The target is a CheY-like chemotaxis protein: MKKFKDLECILLVDDDAPTNFIHTKMIQKSGVDVAIKAVTSAQEALDYITHTGAYEHTPDKMMQPGIIFLDINMPGLSGWDFIEEYRKLDSRFKIHVIIIMLTTSLNPADEAHAKSIAEIACFLHKPLKPETVVELSQRFFEEL

The starting binder is a nanobody (VHH) of 112 residues: EVQLVESGGGLVQAGGSLRLSCVASGIKRPLKQMAWYRQPPGNERDWVATIVLDEADYADSVKGRFTVSRDNAKNTLYLQMNSLEPEDTATYYCWDQFYQIWGQGTLVTVSS

Computed backbone of the complex, before any changes:
Amino acid sequence: MKKFKDLECILLVDDDAPTNFIHTKMIQKSGVDVAIKAVTSAQEALDYITHTGAYEHTPDKMMQPGIIFLDINMPGLSGWDFIEEYRKLDSRFKIHVIIIMLTTSLNPADEAHAKSIAEIACFLHKPLKPETVVELSQRFFEEL
Amino acid sequence: EVQLVESGGGLVQAGGSLRLSCVASGIKRPLKQMAWYRQPPGNERDWVATIVLDEADYADSVKGRFTVSRDNAKNTLYLQMNSLEPEDTATYYCWDQFYQIWGQGTLVTVSS
Repeated sequence: MKKFKDLECILLVDDDAPTNFIHTKMIQKSGVDVAIKAVTSAQEALDYITHTGAYEHTPDKMMQPGIIFLDINMPGLSGWDFIEEYRKLDSRFKIHVIIIMLTTSLNPADEAHAKSIAEIACFLHKPLKPETVVELSQRFFEEL
Repeated sequence: EVQLVESGGGLVQAGGSLRLSCVASGIKRPLKQMAWYRQPPGNERDWVATIVLDEADYADSVKGRFTVSRDNAKNTLYLQMNSLEPEDTATYYCWDQFYQIWGQGTLVTVSS
């Protein structure tokens, strides 16, 4: 297993539970030593990050994601709406957090839009592959 | 406290060159992904370039004219801007992905 400094948790944010399950398996296959949390809405993701709602008593270390894989198209709050709310968060929730947009979209405007948003570190297409998890971990974090 | 401070902006004639610097202070680890953005007068902030480790990616409008580099010993990110055009007039901002912070910006004015 490969361990990375400040990468304790990967948060999957996708309204499609089967997609979250598949991506959890891909992260497990990667050999990266990291906790995996999957949520099915932008609001649940915000609650998890800020330790509110159902997550009020979760230990900080287990709840602080180093990587967030974020879907664009979700009912209610979209991936774009998540970013808007994320910007408003206290900086203590955002240090060492890398947001990666995962999508099935082939719309070039979505990629251009994502690049205009500083908070989005990468724009990737589904499905997430194990080797991609390793590459992203090595790109943004220090291997121990 | 981590801070980014840009410098090197100024007035330059079209066709000229300028080198911007972004000095990071208060950092506790190497900066891996940083970016340059710019805000033209009266417009929204646009992406210019991103550097990840030793690899850079550029907006189409600046590709071939701008080069991002960095000096890890000085914790400094550079933007070398060549063949400047009036459309490059903007306030240029440095961004660090890991700390999620902006610099204060440095103004570049390209006269025709």

Numbering runs sequentially along each chain and follows no antibody scheme. All structures and binding effects here are predicted by computation, not measured in a laboratory.

The site spans the target's Asp6 and three of its segments: His96 to Ile98, where a loop enters a strand, and Lys115 to Ala121 and Gln138 to Phe141, where helices give way to loops. The nanobody's first binding loop, CDR1, lies against target Phe140, while CDR2 reaches Lys115 and Arg139. CDR3 forms hydrogen bonds with the target's backbone around His96 and Ala118. The framework also takes part, with Tyr37 and Trp102 against target Ala118 and Trp47 against target Lys115.

Every mutation is in the binder. Each variant is built on the best design so far, called the template, and compared with it.

## Variant 1: W95I/Q97S/F98L

All three mutations fall in CDR3. Trp95 and Gln97 form hydrogen bonds to the backbone of target Ala118, and Phe98 rests against target His96 and Phe141. Predicted binding is far weaker, and the starting design remains the template. No reliable bound arrangement emerges. Isoleucine lacks tryptophan's hydrogen bond donor and serine has less reach than glutamine, so the hold on the Ala118 loop may be lost.

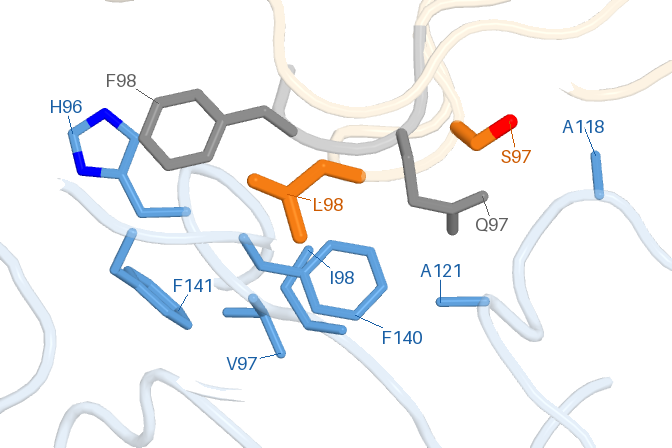
F98L and Q97S overlaid on the template's pose near target His96, Ala118 and Phe141, with old side chains gray, new ones orange and target residues blue. In every panel, a dashed line is a polar contact in that particular model; only those that persist from model to model count as bonds in the text.

## Variant 2: P30E/V52W/A56T

Val52 in CDR2 lies against target Arg139, while Pro30 in CDR1 and Ala56 in CDR2 have no lasting contact. The modelled interface improves greatly, and this variant becomes the template.

The backbone of Glu30 now forms a hydrogen bond to target Glu142, and Trp52 stays on Arg139. Binder Gln33 gains a bond to that arginine, Gln100 bonds to target Tyr86, and Phe98 reaches target Asp6, although Lys32 and Tyr37 give up contacts with target Phe141 and Ser116, respectively. A broad indole ring plausibly suits arginine better than valine does, and removing proline may let CDR1 settle differently. No single mutation can take the credit.

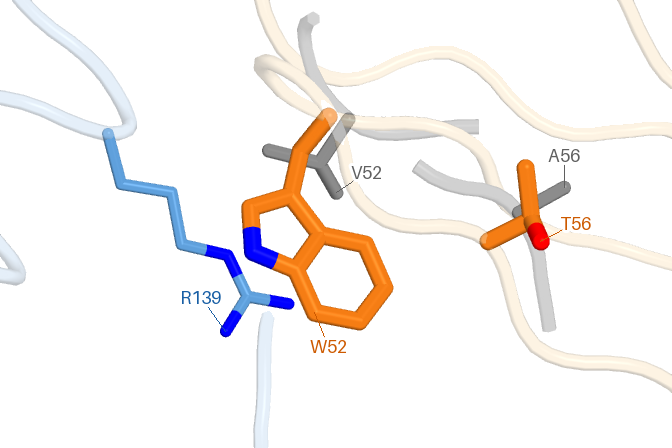
V52W and A56T, shown with target Arg139.

## Variant 3: D54S/Q100K

Asp54 in CDR2 has no regular partner. Gln100 in CDR3 bonds to target Tyr86 and to the backbone of Lys94 and Val97. The pair of mutations is expected to enhance affinity, and both are carried forward.

Lys100 keeps only the bond to target Val97, and Ser54 stays unengaged, so the contacts do not explain the gain. Both mutations make the binder more positive, which might suit acidic target residues such as Glu119.

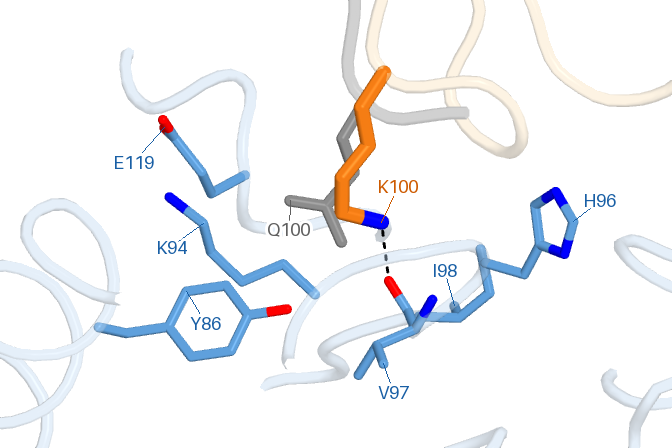
Q100K among target Tyr86, Lys94, Val97 and Glu119.

## Variant 4: R29Y/D57W

In the template, Arg29 of CDR1 bonds to the backbone of target Phe140, and Asp57 of CDR2 forms a salt bridge with target Lys115. The modelled interface deteriorates sharply, and the binder cannot be placed with confidence. Tryptophan has no negative charge to offer the lysine, which is one likely cause, though the loss of Arg29 may also matter.

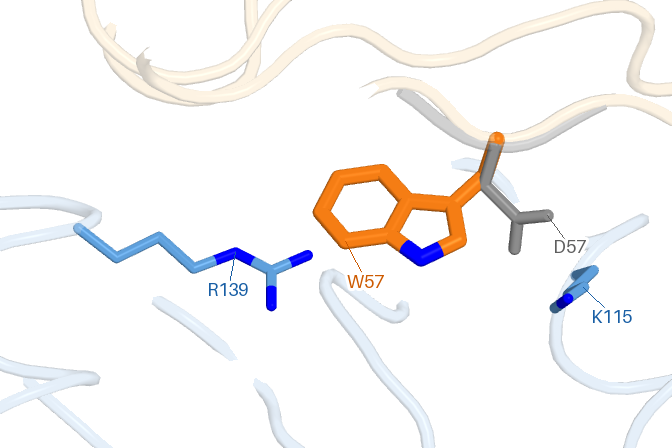
D57W overlaid on the template's pose, with target Lys115 and Arg139.

## Variant 5: R29K/L53S/F98L

Arg29 holds the backbone of target Phe140, and Leu53 in CDR2 grazes target Gln138 and Arg139. Phe98 sits against target Asp6, His96 and Phe141. With these mutations, predicted binding is weaker.

Lys29 forms a salt bridge with target Asp6 instead, and Ser53 has no stable contact. Leu98 makes a backbone bond with target His96 and touches His96, Ile98 and Phe141, but leaves Asp6. Binder Glu30 also loses its bond to target Glu142, so a shift in CDR1 may outweigh the new contacts.

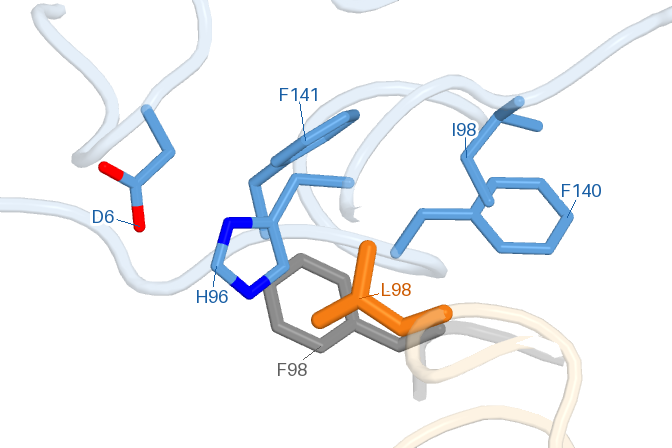
F98L beside target Asp6, His96, Ile98 and Phe141.

## Variant 6: D57N/F98G/Y99L

Asp57 pairs with target Lys115, Phe98 lies against target His96 and its surroundings, and neighbouring Tyr99 only brushes that histidine. This combination is expected to reduce affinity greatly, and it yields no dependable pose. Asparagine keeps aspartate's shape without its charge, and glycine removes the ring altogether, so two separate anchors probably weaken at once.

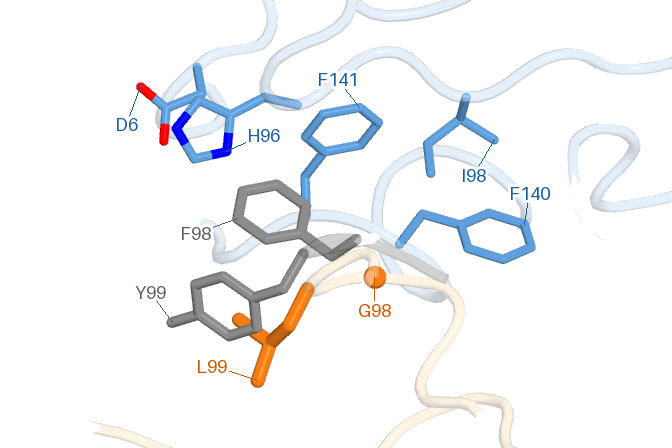
F98G and Y99L near target Asp6, His96 and Phe141.

## Variant 7: K32R/F98L/Y99W

Lys32 in CDR1 bonds to the backbone of target Gln138 and lies along Arg139 and Phe140. Binder Phe98 and, lightly, Tyr99 meet target His96. The modelled interaction gets weaker.

Arg32 adds a bond to the backbone of target Phe141 but leaves Arg139. Leu98 sits as in variant 5, and Trp99 rests on target Ile95 and His96. Binder Arg29 switches to target Asp6, and Glu30 again releases target Glu142. The added contacts may not make up for a rearranged CDR1 and the missing phenyl ring.

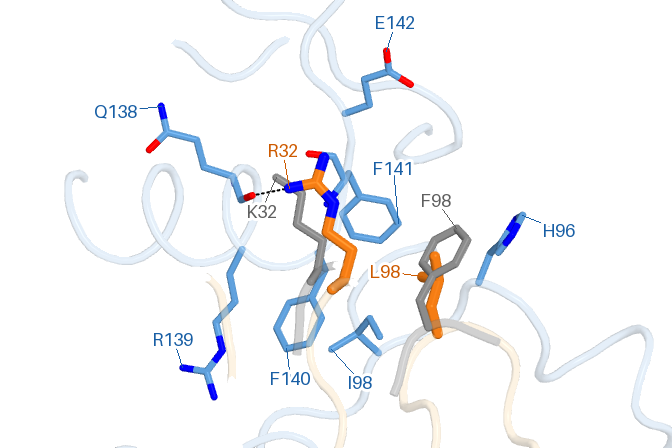
F98L and K32R with target His96, Ile98 and Gln138 to Glu142.

## Variant 8: E30P/D57E

Glu30, whose backbone bonds to target Glu142, returns to proline. Asp57, the partner of target Lys115, grows by one methylene group. The modelled interface deteriorates.

Glu57 preserves the salt bridge, whereas Pro30 only skims Glu142. Position 30 is therefore the likelier cause, since proline restricts the backbone and has no amide hydrogen to donate.

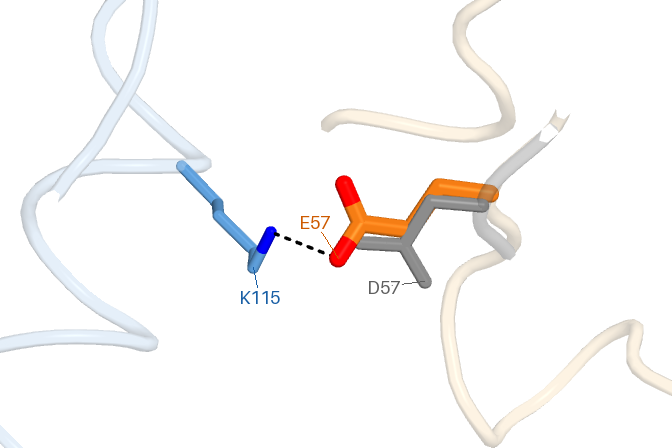
D57E opposite target Lys115.

## Variant 9: K32L/Q33Y/F98W

Lys32 runs along target Gln138 to Phe140. Gln33, also in CDR1, bonds to target Arg139 and the backbone of Ala121 while touching Phe140. Binder Phe98 contacts target Asp6, His96 and Phe141. Predicted binding is much weaker.

Leu32 loses steady contact, and Tyr33 engages only target Phe140. Trp98 bonds to target His96 but leaves Phe141, while binder Glu30 and Gln97 lose their hydrogen bonds. The larger rings may displace the polar groups that tie the loops to the target.

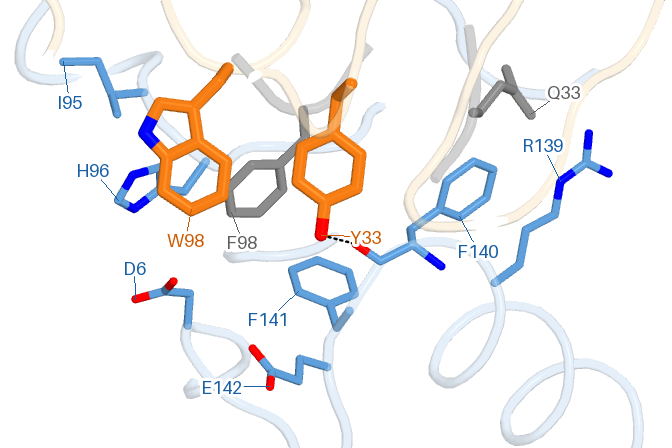
F98W and Q33Y near target His96, Arg139, Phe140 and Phe141.

## Variant 10: Q97A/F98M

Gln97 bonds to the backbone of target Ala118 and lies against Ala121 and Phe140. Next to it, Phe98 covers target Asp6, His96 and Phe141. These mutations are expected to reduce affinity.

Ala97 makes only glancing contact, although flexible Met98 reaches target His96, Ile98, Phe140 and Phe141. Binder Arg29 moves to target Asp6 and His96, and Lys32 loses its bond to target Gln138. Methionine's packing apparently cannot replace what the glutamine and the ring provide together.

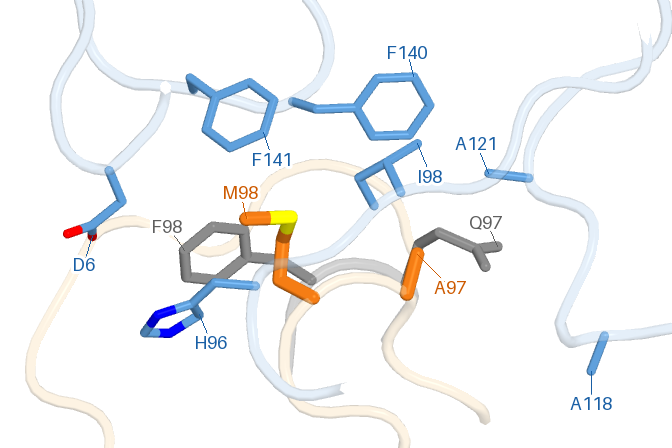
F98M and Q97A with target His96, Ala118, Ala121 and Phe140.

## Variant 11: Q97A/F98V

Alanine again replaces Gln97, the partner of target Ala118, while valine now replaces Phe98 beside target His96 and Phe141. The modelled interaction gets far weaker.

Val98 contacts only target His96, and binder Arg29 and Lys32 lose their bonds to the target's backbone. This variant differs from the previous one only at position 98, so the larger drop points to valine. Its short, branched side chain probably cannot reach target Phe141.

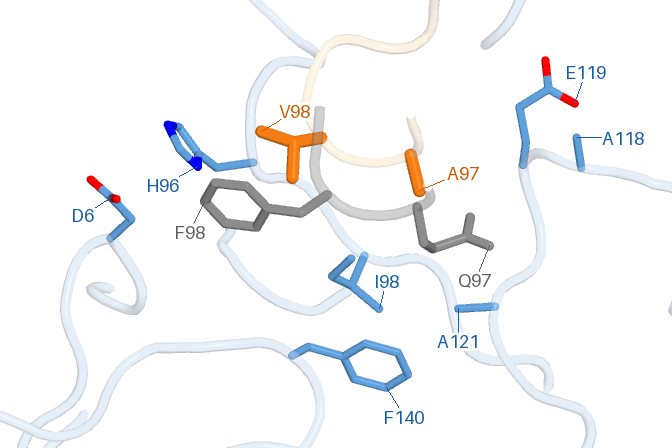
F98V and Q97A beside target His96, Ile98, Ala118 and Phe140.

## Variant 12: K28S/L53G/D57E

Lys28 in CDR1 has no consistent contact, Leu53 lightly touches target Gln138 and Arg139, and Asp57 pairs with target Lys115. Predicted binding is essentially unchanged, and the template is kept.

Ser28 and Gly53 have no steady partners, Glu57 retains the salt bridge, and Lys100 gains packing against target Val97. Either acid seems acceptable at position 57, which supports reading E30P as the costly mutation in variant 8.

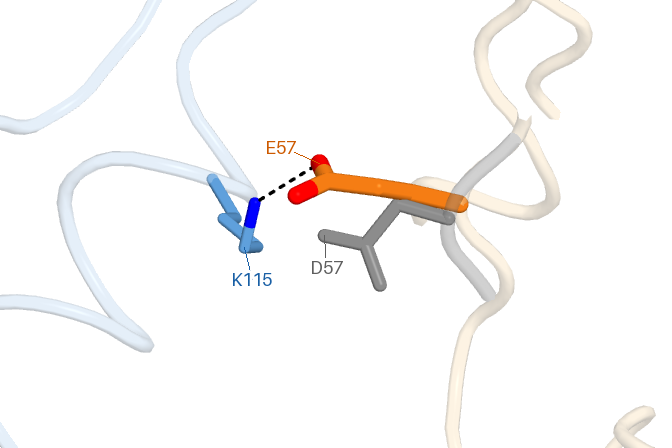
D57E, shown with target Lys115.

## Variant 13: R29S/D57G

Small residues replace Arg29, which bonds to the backbone of target Phe140, and Asp57, which pairs with target Lys115. The modelled interface deteriorates severely, leaving no trustworthy pose. Small side chains fare as poorly as the bulky ones of variant 4, which suggests that lost polar interactions matter more here than crowding.

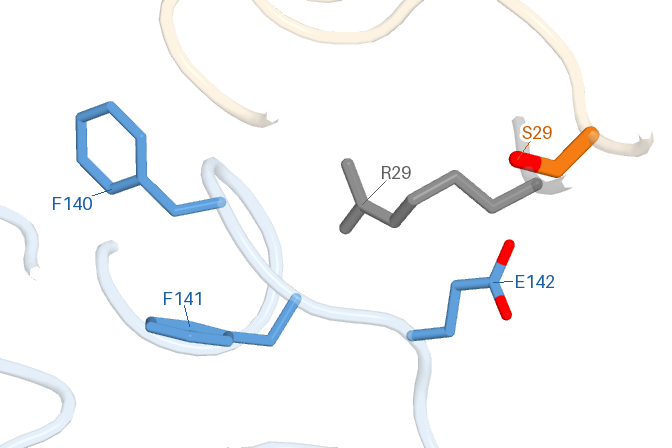
R29S overlaid on the template's pose near target Phe140, Phe141 and Glu142.

## Variant 14: E30Q/F98Y/K100E

Glu30 bonds through its backbone to target Glu142, Phe98 lies among target Asp6, His96 and Phe141, and Lys100 bonds to the backbone of target Val97. Together the mutations are expected to reduce affinity substantially.

The placement is too uncertain to give contacts. Glu100 cannot donate a side-chain hydrogen bond as lysine and glutamine can, and target Glu119 may repel it. The hydroxyl of Tyr98 could also be hard to accommodate.

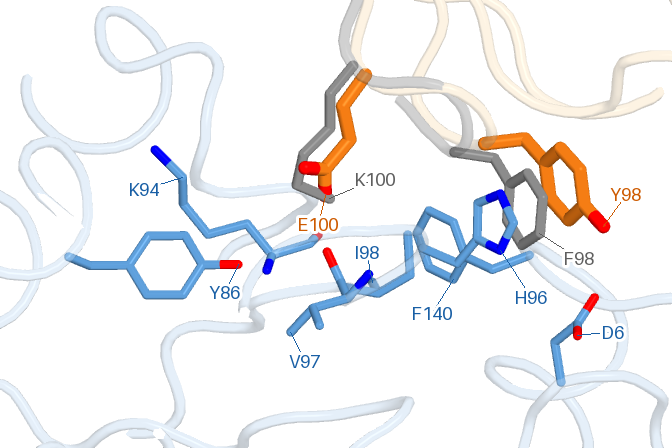
F98Y and K100E overlaid on the template's pose, with target Asp6, Tyr86, His96 and Val97.

## Variant 15: R29W/L53Y/D57P

Aromatic rings replace Arg29, at the backbone of target Phe140, and Leu53, at the edge of target Gln138 and Arg139. Proline replaces Asp57 opposite target Lys115. Predicted binding is far weaker, with no well-defined complex. The missing acid is again a likely cause, and proline may distort CDR2 as well.

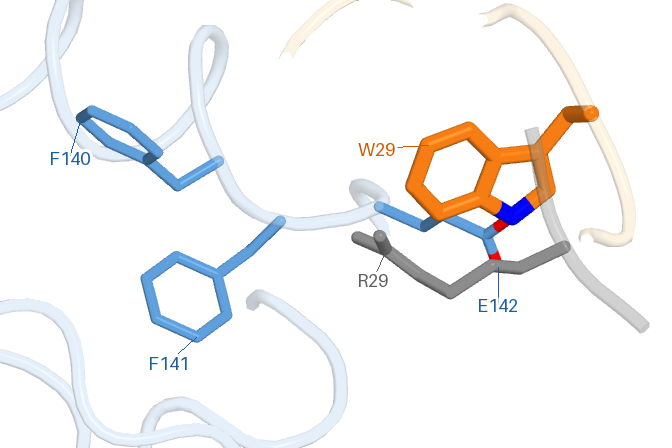
R29W overlaid on the template's pose beside target Phe140 to Glu142.

## Variant 16: Q33L/W52Y

Both Gln33 and Trp52 engage target Arg139, and the glutamine also bonds to the backbone of target Ala121. The modelled interaction gets much weaker, and the binder finds no reliable position.

Leucine's side chain can make neither hydrogen bond, and tyrosine offers less ring surface than tryptophan. Variant 9 also suggests that Gln33 matters, but neither variant isolates it.

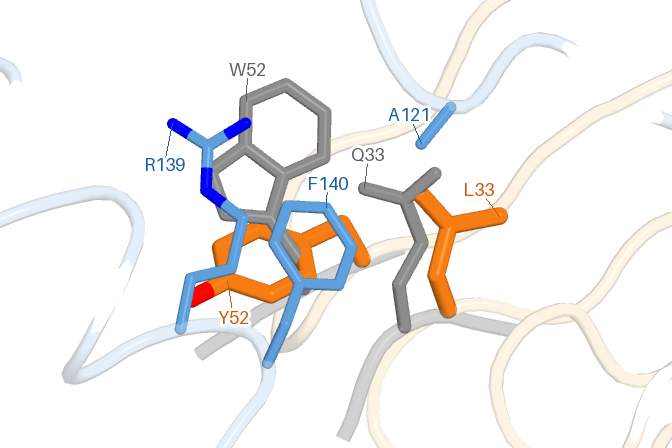
Q33L and W52Y with target Ala121, Arg139 and Phe140.

## Variant 17: E30N/Y99L

Glu30 makes its backbone bond to target Glu142, while Tyr99 has only marginal contact with target His96. For this pair, predicted binding is weaker.

Asn30 loses the bond, and Leu99 merely grazes target Ile95 and His96. Asparagine has a backbone amide hydrogen, so avoiding proline is evidently not enough. Glutamate may favor a loop shape that presents its backbone to the target, though Y99L could contribute too.

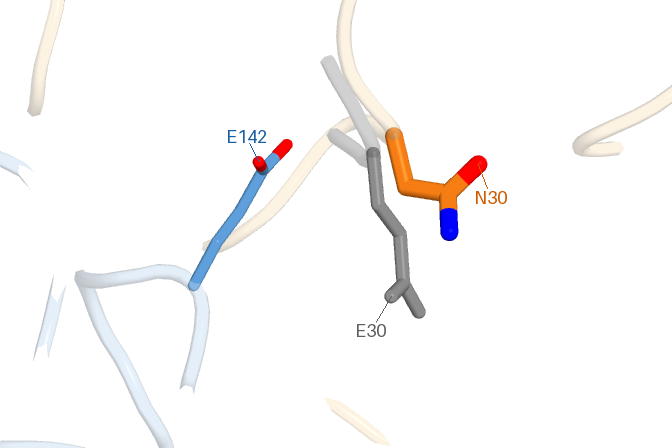
E30N next to target Glu142.

## The final design and what the target favors

The best design is variant 3, which carries P30E/V52W/D54S/A56T/Q100K. Its interface is modelled with confidence, and its predicted binding is far stronger than that of the starting nanobody.

Final sequence: EVQLVESGGGLVQAGGSLRLSCVASGIKRELKQMAWYRQPPGNERDWVATIWLSETDYADSVKGRFTVSRDNAKNTLYLQMNSLEPEDTATYYCWDQFYKIWGQGTLVTVSS

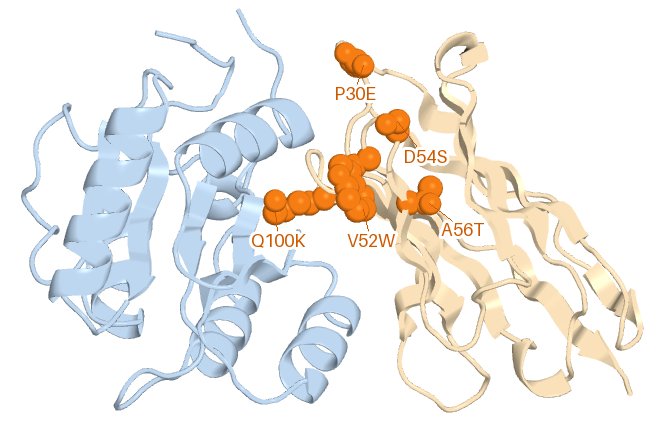
The whole final complex, with the target pale blue, the binder pale orange and the side chains that differ from the start as orange spheres.

The predictions favor a binder that offers hydrogen bonds to this target's exposed backbone. Long polar side chains supply most of them: binder Arg29, Lys32, Gln33, Gln97 and Lys100 reach target Phe140, Gln138, Ala121, Ala118 and Val97, respectively. Glutamate is preferred at binder position 30, where the backbone meets target Glu142. Position 57 appears to need an acid, either aspartate or glutamate, opposite target Lys115.

The favored packing is largely aromatic. Binder Trp52 covers target Arg139, Phe98 spans target Asp6, His96 and Phe141, and Trp95 joins the unmutated Tyr37 and Trp102 around target Ala118. Binder positions 28 and 53 seem to tolerate small residues.

Because the mutations come in groups, these preferences are mostly inferences. Within that limit, the predictions argue against removing the charge at binder position 57, placing an acid at 100, replacing Glu30 or the glutamines at 33 and 97, and exchanging Phe98 for either a smaller or a bulkier side chain.